# A nanobody on the helices and loops of a bacterial glycosyl transferase domain

The surface our nanobody covers runs from the target's C-terminal helix, across a neighbouring helix, to a rim formed by loops and a further helix. The target is a bacterial glycosyl transferase family 28 C-terminal domain-containing protein. All the structures and effects on binding here are computed predictions, not laboratory measurements.

Target sequence: MIFVTVGSRNYPFDRLFKRLDALYEDGTLTESMFAQIGTSTYKPKNYDFKEFVSPEEFVELIEKADIVVTHGASGSIMKALNAGKKVIAVTRLEKYGEHINDHQIQNNEAFSSNKYVLMADLELDDLGECFKKIYNGTADIVPWENKDPLAIVKMIDKFIQENW

Starting nanobody: QVQLVESGGGLVQPGGSLRLSCVASGFTYRISSINVMGWFRQAPGKEREGLSLIIEFGGTYTSYSDSVKGRFTISRDNAKNTVYLQMNSLKPEDTAVYYCVAAQFTPDGDYAYWGQGTQVTVSS

Folding the sequences together gives this model.
């Protein structure tokens, strides 16, 4: 199962859900998907969805998934990685009205540079290739259990200092 | 609304000890999030320095900066929603304002909160 989450933000992420439908329609995706679409107005045609999930449902969906597709929220990325899931990170962009700024670029790049996630390109053009790399075992990612505890502490420390 | 209130600062002689407390009202543990509490300090004319964190992340993880490791101990009382910093073997270099911090990394976004700070002065 694939779990897709974009959180509960007041910003839509319709272009993600349209792109995912296109991947079903072209045959790239065939397995089941459940999407938390938040405030997005586009209604998926090829997969199950819900606007919001409880904290308990979120944890259960993470545990059920083999692949987690998540926006650039460090919390959902880290919860998925800690559950041993393969993660595709997608980026909300200010220019599309998906976020108040482009901070998700830096968040996703931090995890991707350490090879913890596959980061889809900003226009989502390679999203299908991200899935194919995971299915083929060719994704350039490492298990989260090999994480450097100091790197996590440094990431948290930097975030706290930047939000002073 | 999240509010962090520090206490326990003051004047102490070198080699002495202090215990700082931070009561976190409105900061609620969330199972879907990464929950963080800890301590930073800032000495006059210096950058803010992270000292110790408790990170709820698939279990509990505790970190210390090299400058305080072995001398300072962080602990938490969940029933009182309070985090502590036990500071032993204090040095003049430990003179600073000490800040309680909290952070949450949630599926919706990342949040940080700071206390007002408590002064610690280590002087003979």
């Amino acid at each position: 199962m694939i779990f897709v989450t974009v959180g509960s933000r007041n910003y839509p992420f319709d272009r993600l859900f349209k792109r995912l439908d296109a991947l079903y329609e072209d045959g790239t995706l065939t397995e089941s998907m459940f999407a938390q679409i938040g405030t997005s107005t586009y209604k998926p045609k090829n997969y199950d969805f819900k606007e919001f999930v409880s904290p308990e449902e979120f944890v259960e969906l993470i545990e059920k998934a083999d692949i987690v597709v998540t926006h650039g929220a460090s919390g959902s990325i880290m919860k998925a990685l800690n559950a041993g899931k393969k993660v595709i990170a997608v980026t909300r962009l200010e220019k599309y009205g998906e976020h108040i700024n482009d901070h998700q670029i830096q968040n996703n790049e931090a995890f991707s540079s350490n090879k913890y996630v596959l980061m889809a390109d900003l226009e989502l053009d390679d999203l299908g290739e991200c899935f194919k790399k995971i299915y083929n075992g060719t994704a350039d990612i490492v298990p989260w259990e090999n994480k450097d505890p100091l790197a996590i502490v440094k990431m948290i420390d930097k975030f706290i200092q930047e939000n002073w | 609304q999240v509010q962090l209130v520090e206490s326990g600062g003051g004047l102490v002689q070198p080699g002495g000890s202090l215990r700082l407390s931070c009561v976190a009202s409105g900061f609620t543990y969330r199972i879907s999030s990464i929950n963080v509490m800890g301590w930073f300090r800032q000495a006059p004319g210096k950058e803010r320095e992270g000292l110790s964190l408790i990170i709820e992340f698939g279990g509990t993880y505790t970190s210390y900066s090299d400058s305080v490791k072995g001398r300072f101990t962080i602990s938490r009382d969940n029933a009182k929603n309070t985090v502590y910093l036990q500071m032993n073997s204090l040095k003049p270099e430990d003179t600073a304002v000490y800040y309680c911090v909290a952070a949450q990394f949630t599926p919706d976004g990342d949040y940080a909160y700071w206390g007002q700070g408590t002064q610690v002065t280590v002087s003979s």

Numbering runs sequentially along each chain, without an antibody scheme. At the start, the binder's CDR1 lies against target Pro55, Val59, Met78 and Lys79, while CDR2 spans target Met78 to Ile156. CDR3 stretches from target Ser8 to Phe159 and Ile160, and the framework covers target Asp157 to Trp164. Each candidate is made from the running best and compared with it.

## The CDR loops around target Met78, Ser8 and Pro55

We begin with Ser33Gly/Phe105Glu, which is predicted to diminish binding sharply. In CDR3, Phe105 rests against target Ser74, Met78, Ile156 and Phe159, whereas Ser33 in CDR1 only grazes target Lys79. The mutant cannot be placed reliably, so we have no new contacts to read. Burying a charge among oily side chains is a plausible cause, although glycine may also loosen CDR1.

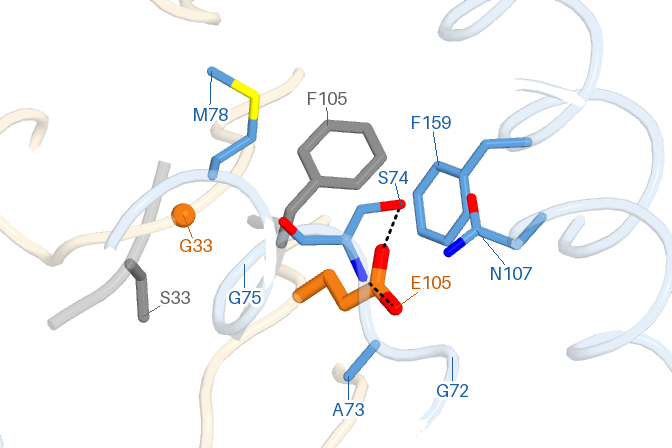
Ser33Gly/Phe105Glu near target Ser74, Met78 and Phe159, with old side chains in gray, new ones in orange and target residues in blue. Dashes in these pictures mark polar contacts in a single prediction; the text follows the consensus of the predictions, so the two can differ.

Asp108Gly, in CDR3, ranks lower. The aspartate sits against target Ser8 and hydrogen-bonds to its side chain and backbone. Glycine keeps only the backbone bond to target Arg9, so the loop probably loses a polar anchor.

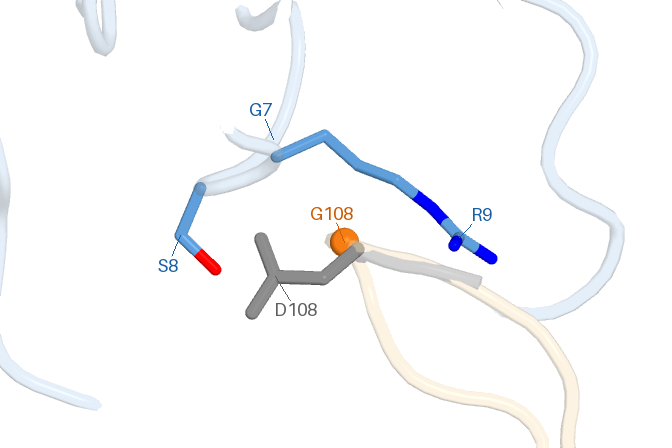
Asp108Gly beside target Gly7, Ser8 and Arg9.

Ser32Asp/Phe57Ile is predicted to boost binding, and it becomes the running best. In CDR1, Asp32 keeps serine's contact with target Pro55 and adds Phe58. In CDR2, Ile57 gives up the ring's contacts with target Trp144, Lys147 and Ile152, but stays on Met78 and Asn82 and gains a backbone hydrogen bond to the latter. This candidate alone cannot divide the credit between the mutations.

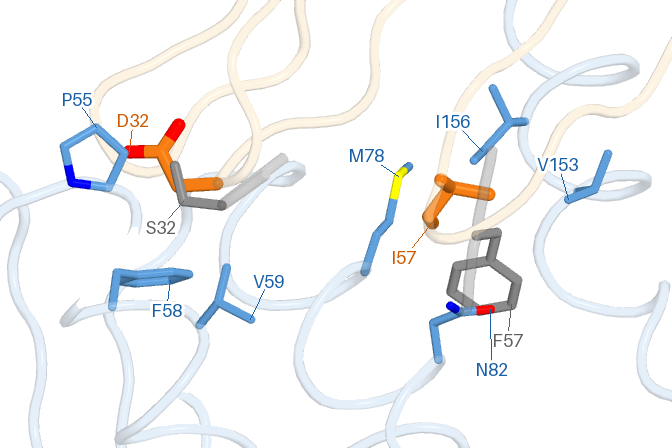
Ser32Asp/Phe57Ile with target Pro55, Phe58, Met78 and Asn82.

With Asp32Ile/Tyr111Asn, computed binding goes down steeply. Ile32 touches target Pro55 and Phe58 as aspartate does. In CDR3, Tyr111 has no steady partner, and Asn111 merely brushes target Trp164. Elsewhere, binder Ile57 loses its bond to target Asn82. The cost could come from removing the charge, or from losing a tyrosine that supports its own loop.

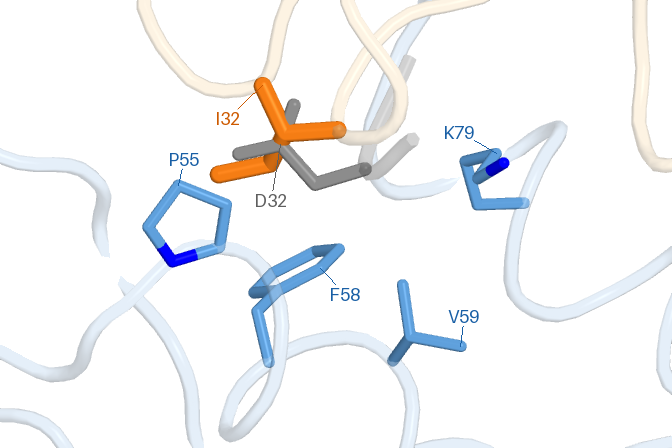
Asp32Ile among target Pro55, Phe58, Val59 and Lys79.

Ile55Pro/Thr106Asp is a predicted loss. Ile55 in CDR2 leans on target Ile156, while proline finds no lasting contact and may distort the backbone. Fitting that idea, nearby binder Ile57 loses target Met78 and its bond to Asn82. CDR3 position 106 skims target Ala73, Gly75 and Ser76 with either side chain, though the new charge could contribute.

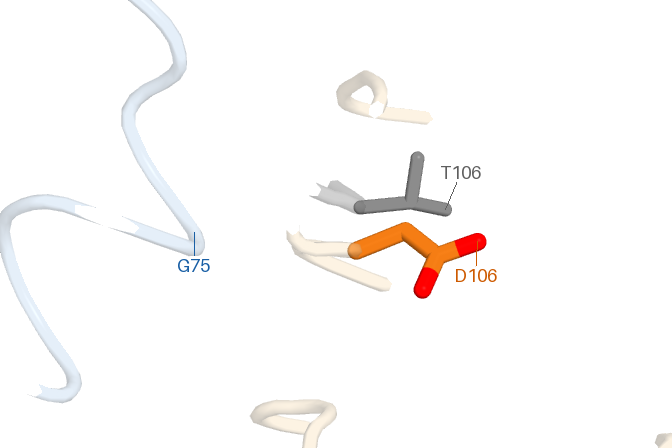
Thr106Asp next to target Gly75.

## CDR3 against target Phe159

Phe105Leu is predicted to be advantageous, and we carry it forward. In the running best, the ring contacts target Phe159 and Ile160; leucine contacts Met78, Ile156 and Phe159. Binder Ala103 also gains target Phe159, and framework Arg48 gains a backbone bond to target Gln161. A smaller side chain that is still hydrophobic seems to fit better between the helices, letting its neighbours settle.

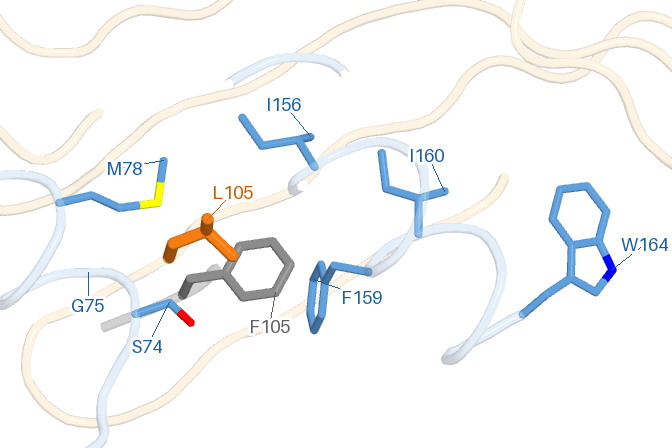
Phe105Leu among target Met78, Ile156, Phe159 and Ile160.

Asp110Asn, further along CDR3, brings a large predicted loss. Both side chains hydrogen-bond to target Ser74 and touch Phe159, and only the packing against Ser74 disappears. Their shapes are so alike that the missing negative charge is the likelier cause, though the contacts do not show why.

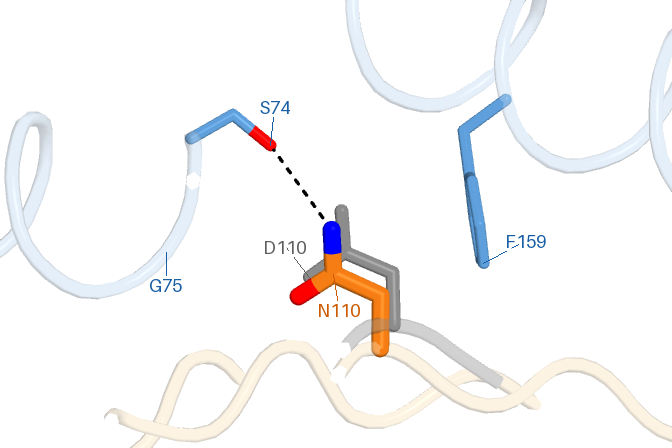
Asp110Asn with target Ser74, Gly75 and Phe159.

## Around target Pro55, Gly75 and Pro149

Asp32Ser restores the starting residue and ranks far lower. Serine still meets target Pro55 and Phe58, although binder Ala103 loses target Phe159. Here position 32 changes alone, so we can say that the predictions favor aspartate itself. Attraction to nearby target Lys79 is one possible reason, but no direct bond appears.

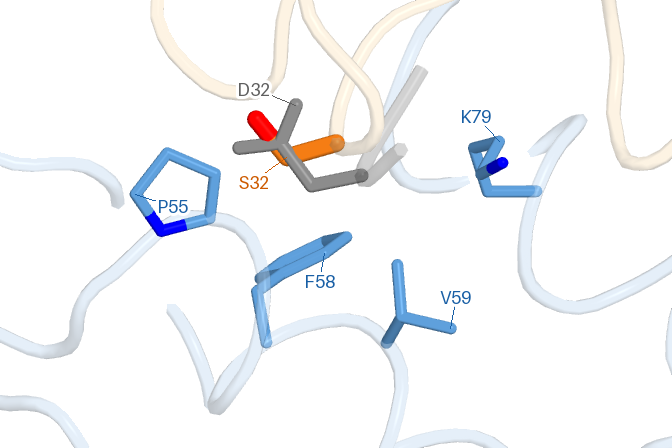
Asp32Ser near target Pro55, Phe58 and Lys79.

Next door, Ile31Pro is predicted to be tolerated, ranking about level, and the running best stays as it is. Proline lets go of target Val59 but retains Pro55 and the backbone bond to Lys79. The Val59 contact therefore looks dispensable.

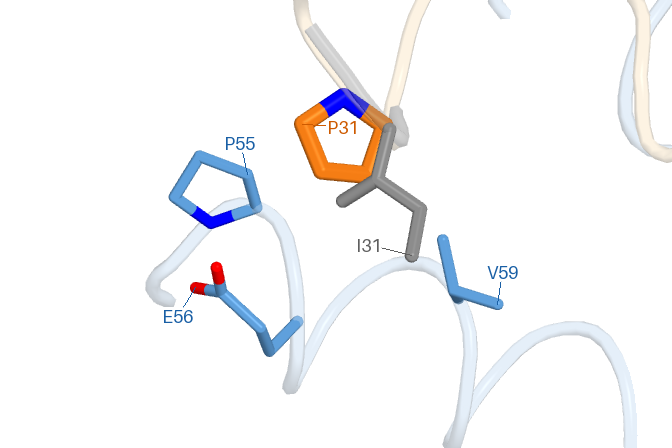
Ile31Pro beside target Pro55, Glu56 and Val59.

Thr106Val is predicted to be severely damaging. Threonine lightly touches target Ala73, Gly75 and Ser76, and valine still grazes Gly75 and Ser76. However, binder Asp110 loses its hydrogen bond to target Ser74. Valine puts a methyl where threonine has a hydroxyl, which suggests that the hydroxyl helps organize CDR3.

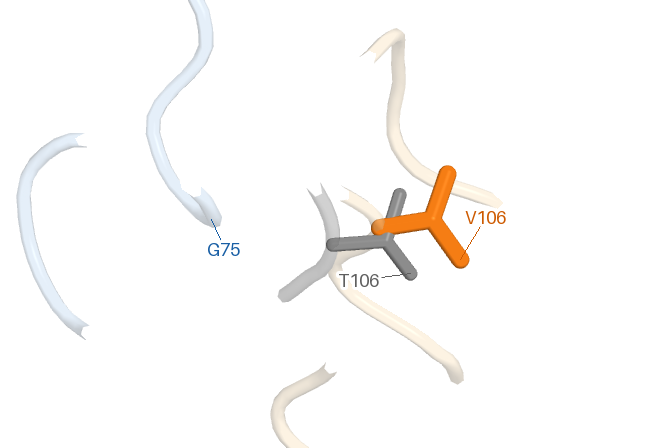
Thr106Val next to target Gly75.

Tyr61Ile leaves computed binding essentially unchanged and is not adopted here. This CDR2 position trades target Pro149 for Ile152, apparently one hydrophobic contact for another of similar worth.

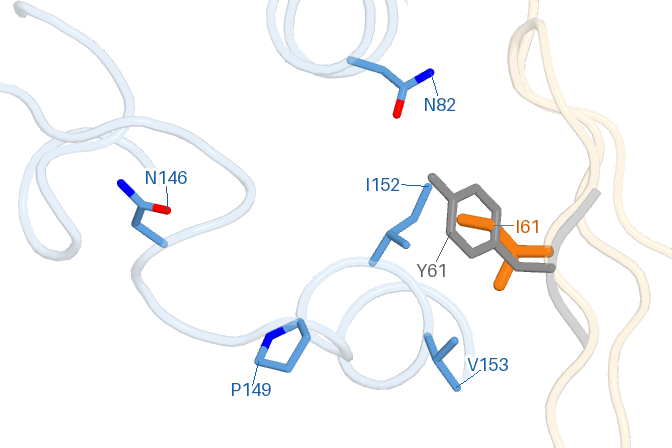
Tyr61Ile near target Pro149, Ile152 and Val153.

## Along the target's C-terminal helix

For Ala112Val, computed binding goes down. This CDR3 alanine lies on target Phe159, whereas valine meets Trp164 instead. Binder Val36 shifts from target Ile156 to Ile160, and framework Phe40 and Arg48 lose contacts with target Gln161. The extra bulk appears to displace the binder along the helix.

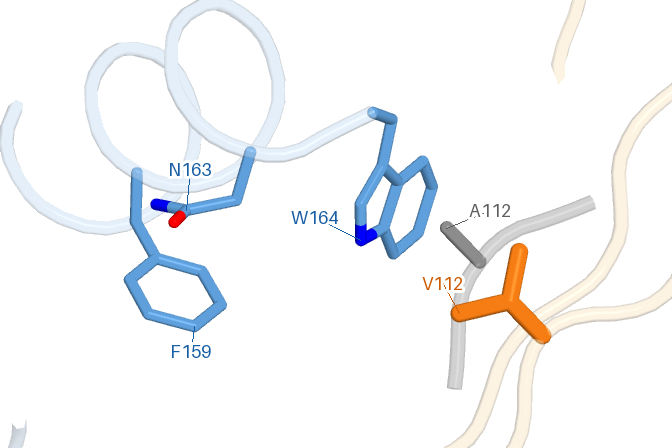
Ala112Val with target Phe159, Asn163 and Trp164.

Val36Met/Leu53Val ranks far lower. In CDR1, Met36 keeps target Ile156 and adds Ile160. In CDR2, shortening Leu53 gives up target Ile156 for a faint touch on Val153 and Asp157. Binder Arg48 also loses its bond to target Gln161. Crowding at one position, a gap at the other, or both could be responsible.

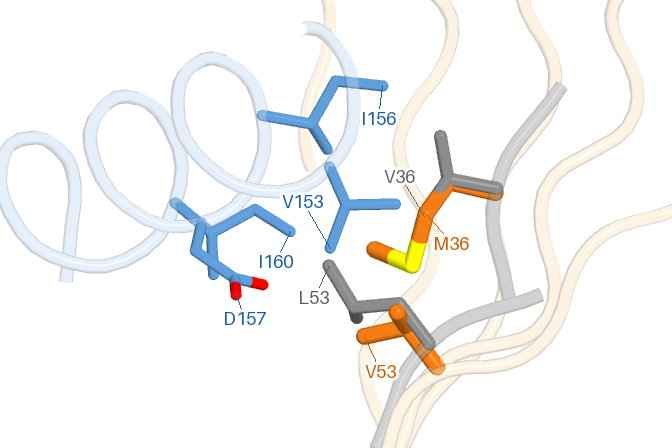
Val36Met/Leu53Val against target Val153, Ile156, Asp157 and Ile160.

## From target Phe58 to Met78 and Lys79

Thr106Leu/Pro107Tyr is predicted to diminish binding greatly. Leu106 skims the same target residues as threonine but lacks its hydroxyl. Tyr107 keeps proline's contact with target Phe58 and its backbone bond to His71, and adds Gly7 and Gln36. Across the interface, binder Arg48 loses target Gln161 and Trp164. The new contacts may not make up for a CDR3 deprived of both the hydroxyl and proline's rigidity.

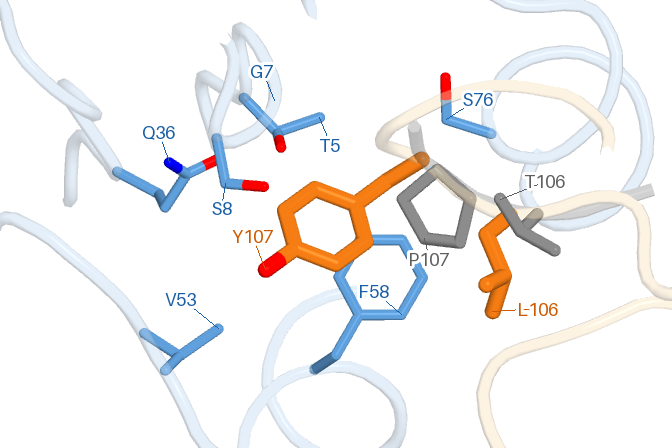
Thr106Leu/Pro107Tyr with target Gly7, Gln36, Phe58 and Ser76.

Ser33Asp gives a large predicted loss. Either residue only brushes target Lys79, so the added charge earns no salt bridge. Binder Val36 moves from target Ile156 to Ile160, and binder Arg48 again loses target Gln161 and Trp164. Perhaps another acid beside Asp32 rearranges CDR1, but the local contacts do not settle it.

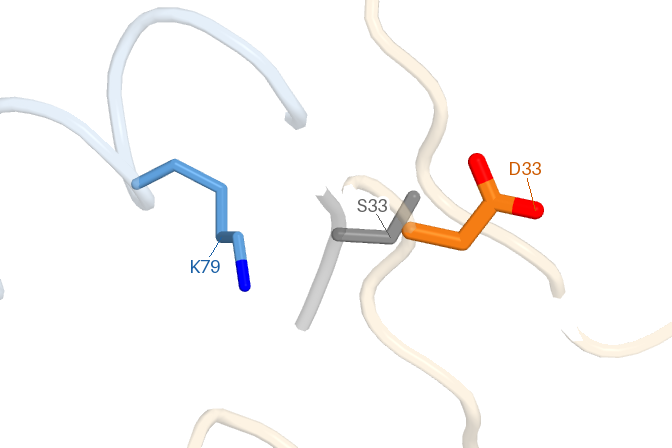
Ser33Asp beside target Lys79.

Ile34Val/Tyr61Ile ranks higher and becomes the running best. In CDR1, Val34 keeps isoleucine's contact with target Met78. Position 61 leaves target Pro149 and now just grazes Ile152 and Val153. Since Tyr61Ile alone is neutral, the predicted gain probably comes from Ile34Val or from the pairing. No new firm contact explains it.

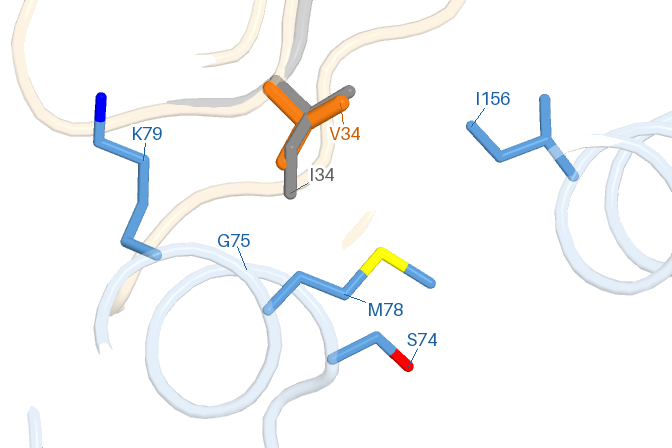
Ile34Val among target Gly75, Met78, Lys79 and Ile156.

Asp32Leu/Val36Tyr is predicted to be highly damaging. Leu32 still contacts target Pro55 and Phe58, and Tyr36 adds target Ile160 to Ile156. Meanwhile, binder Ile55, Ala103 and Pro107 lose target Val153, Phe159 and Phe58, respectively. The result fits the other replacements of Asp32, though the large ring may also push the surfaces apart.

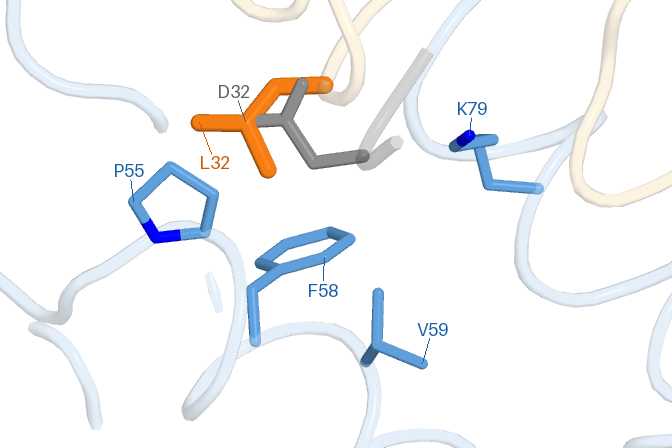
Asp32Leu near target Pro55, Phe58, Val59 and Lys79.

With Val34Tyr/Ala112Arg, computed binding goes far down. Tyr34 keeps target Met78, hydrogen-bonds to its backbone and reaches Lys79, Ile152 and Ile156. Arg112 leaves target Phe159 for Trp164 and a bond to the Asn163 backbone. Yet framework Phe40 loses target Asp157, and Arg48 loses its bond to target Gln161. Either large side chain may be gaining contacts at the expense of the overall fit.

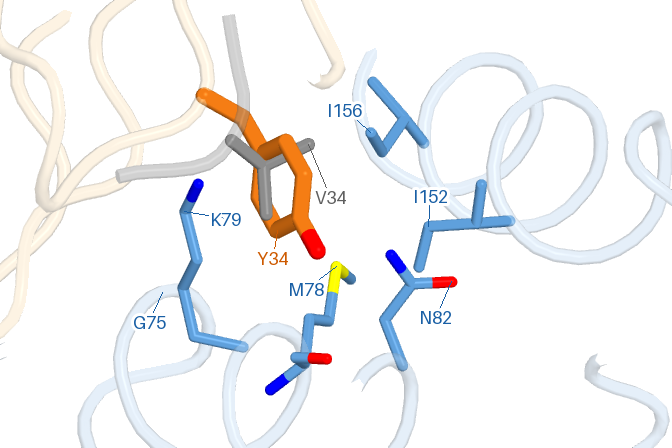
Val34Tyr with target Met78, Lys79, Ile152 and Ile156.

## The interface as a whole

The overall best design carries Ser32Asp/Ile34Val/Phe57Ile/Tyr61Ile/Phe105Leu. It ranks far higher than the start, and its interface is predicted with confidence.

Final nanobody: QVQLVESGGGLVQPGGSLRLSCVASGFTYRIDSVNVMGWFRQAPGKEREGLSLIIEIGGTITSYSDSVKGRFTISRDNAKNTVYLQMNSLKPEDTAVYYCVAAQLTPDGDYAYWGQGTQVTVSS

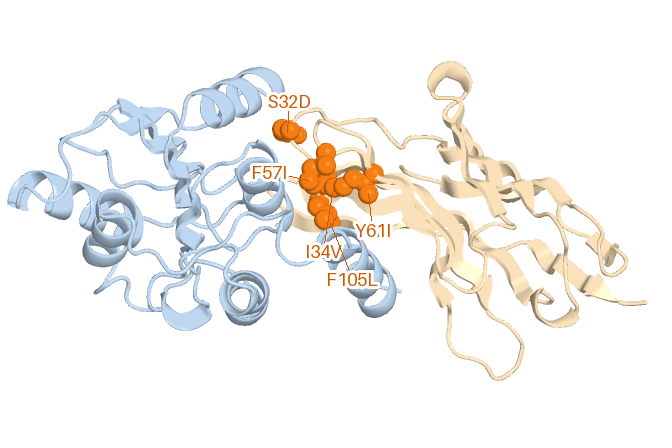
The whole final complex, with the target in pale blue, the binder in pale orange and the side chains that differ from the start as orange spheres.

So what does this target want? Over its Met78, Ile156, Phe159 and Ile160, the predictions favor hydrophobic binder residues of modest size: Leu105, along with Val34, Val36, Leu53, Ile55, Ile57 and a small Ala112. Framework Phe40, Arg48, Tyr99 and Trp114 complete the cover around target Trp164.

Around that core, they favor particular polar groups: Asp32 beside target Pro55 and Phe58, Asp108 at target Ser8, Asp110 at target Ser74, and Thr106 despite its light contact. Binder positions 31 and 61 have some freedom.

The predictions argue against removing those aspartates or the threonine hydroxyl, placing an acid at binder position 33, or enlarging Ala112. Paired mutations also warn, less firmly, against a charge at 105, proline at 55 and bulky side chains at 34, 36 or 107, even when that bulk touches more of the target.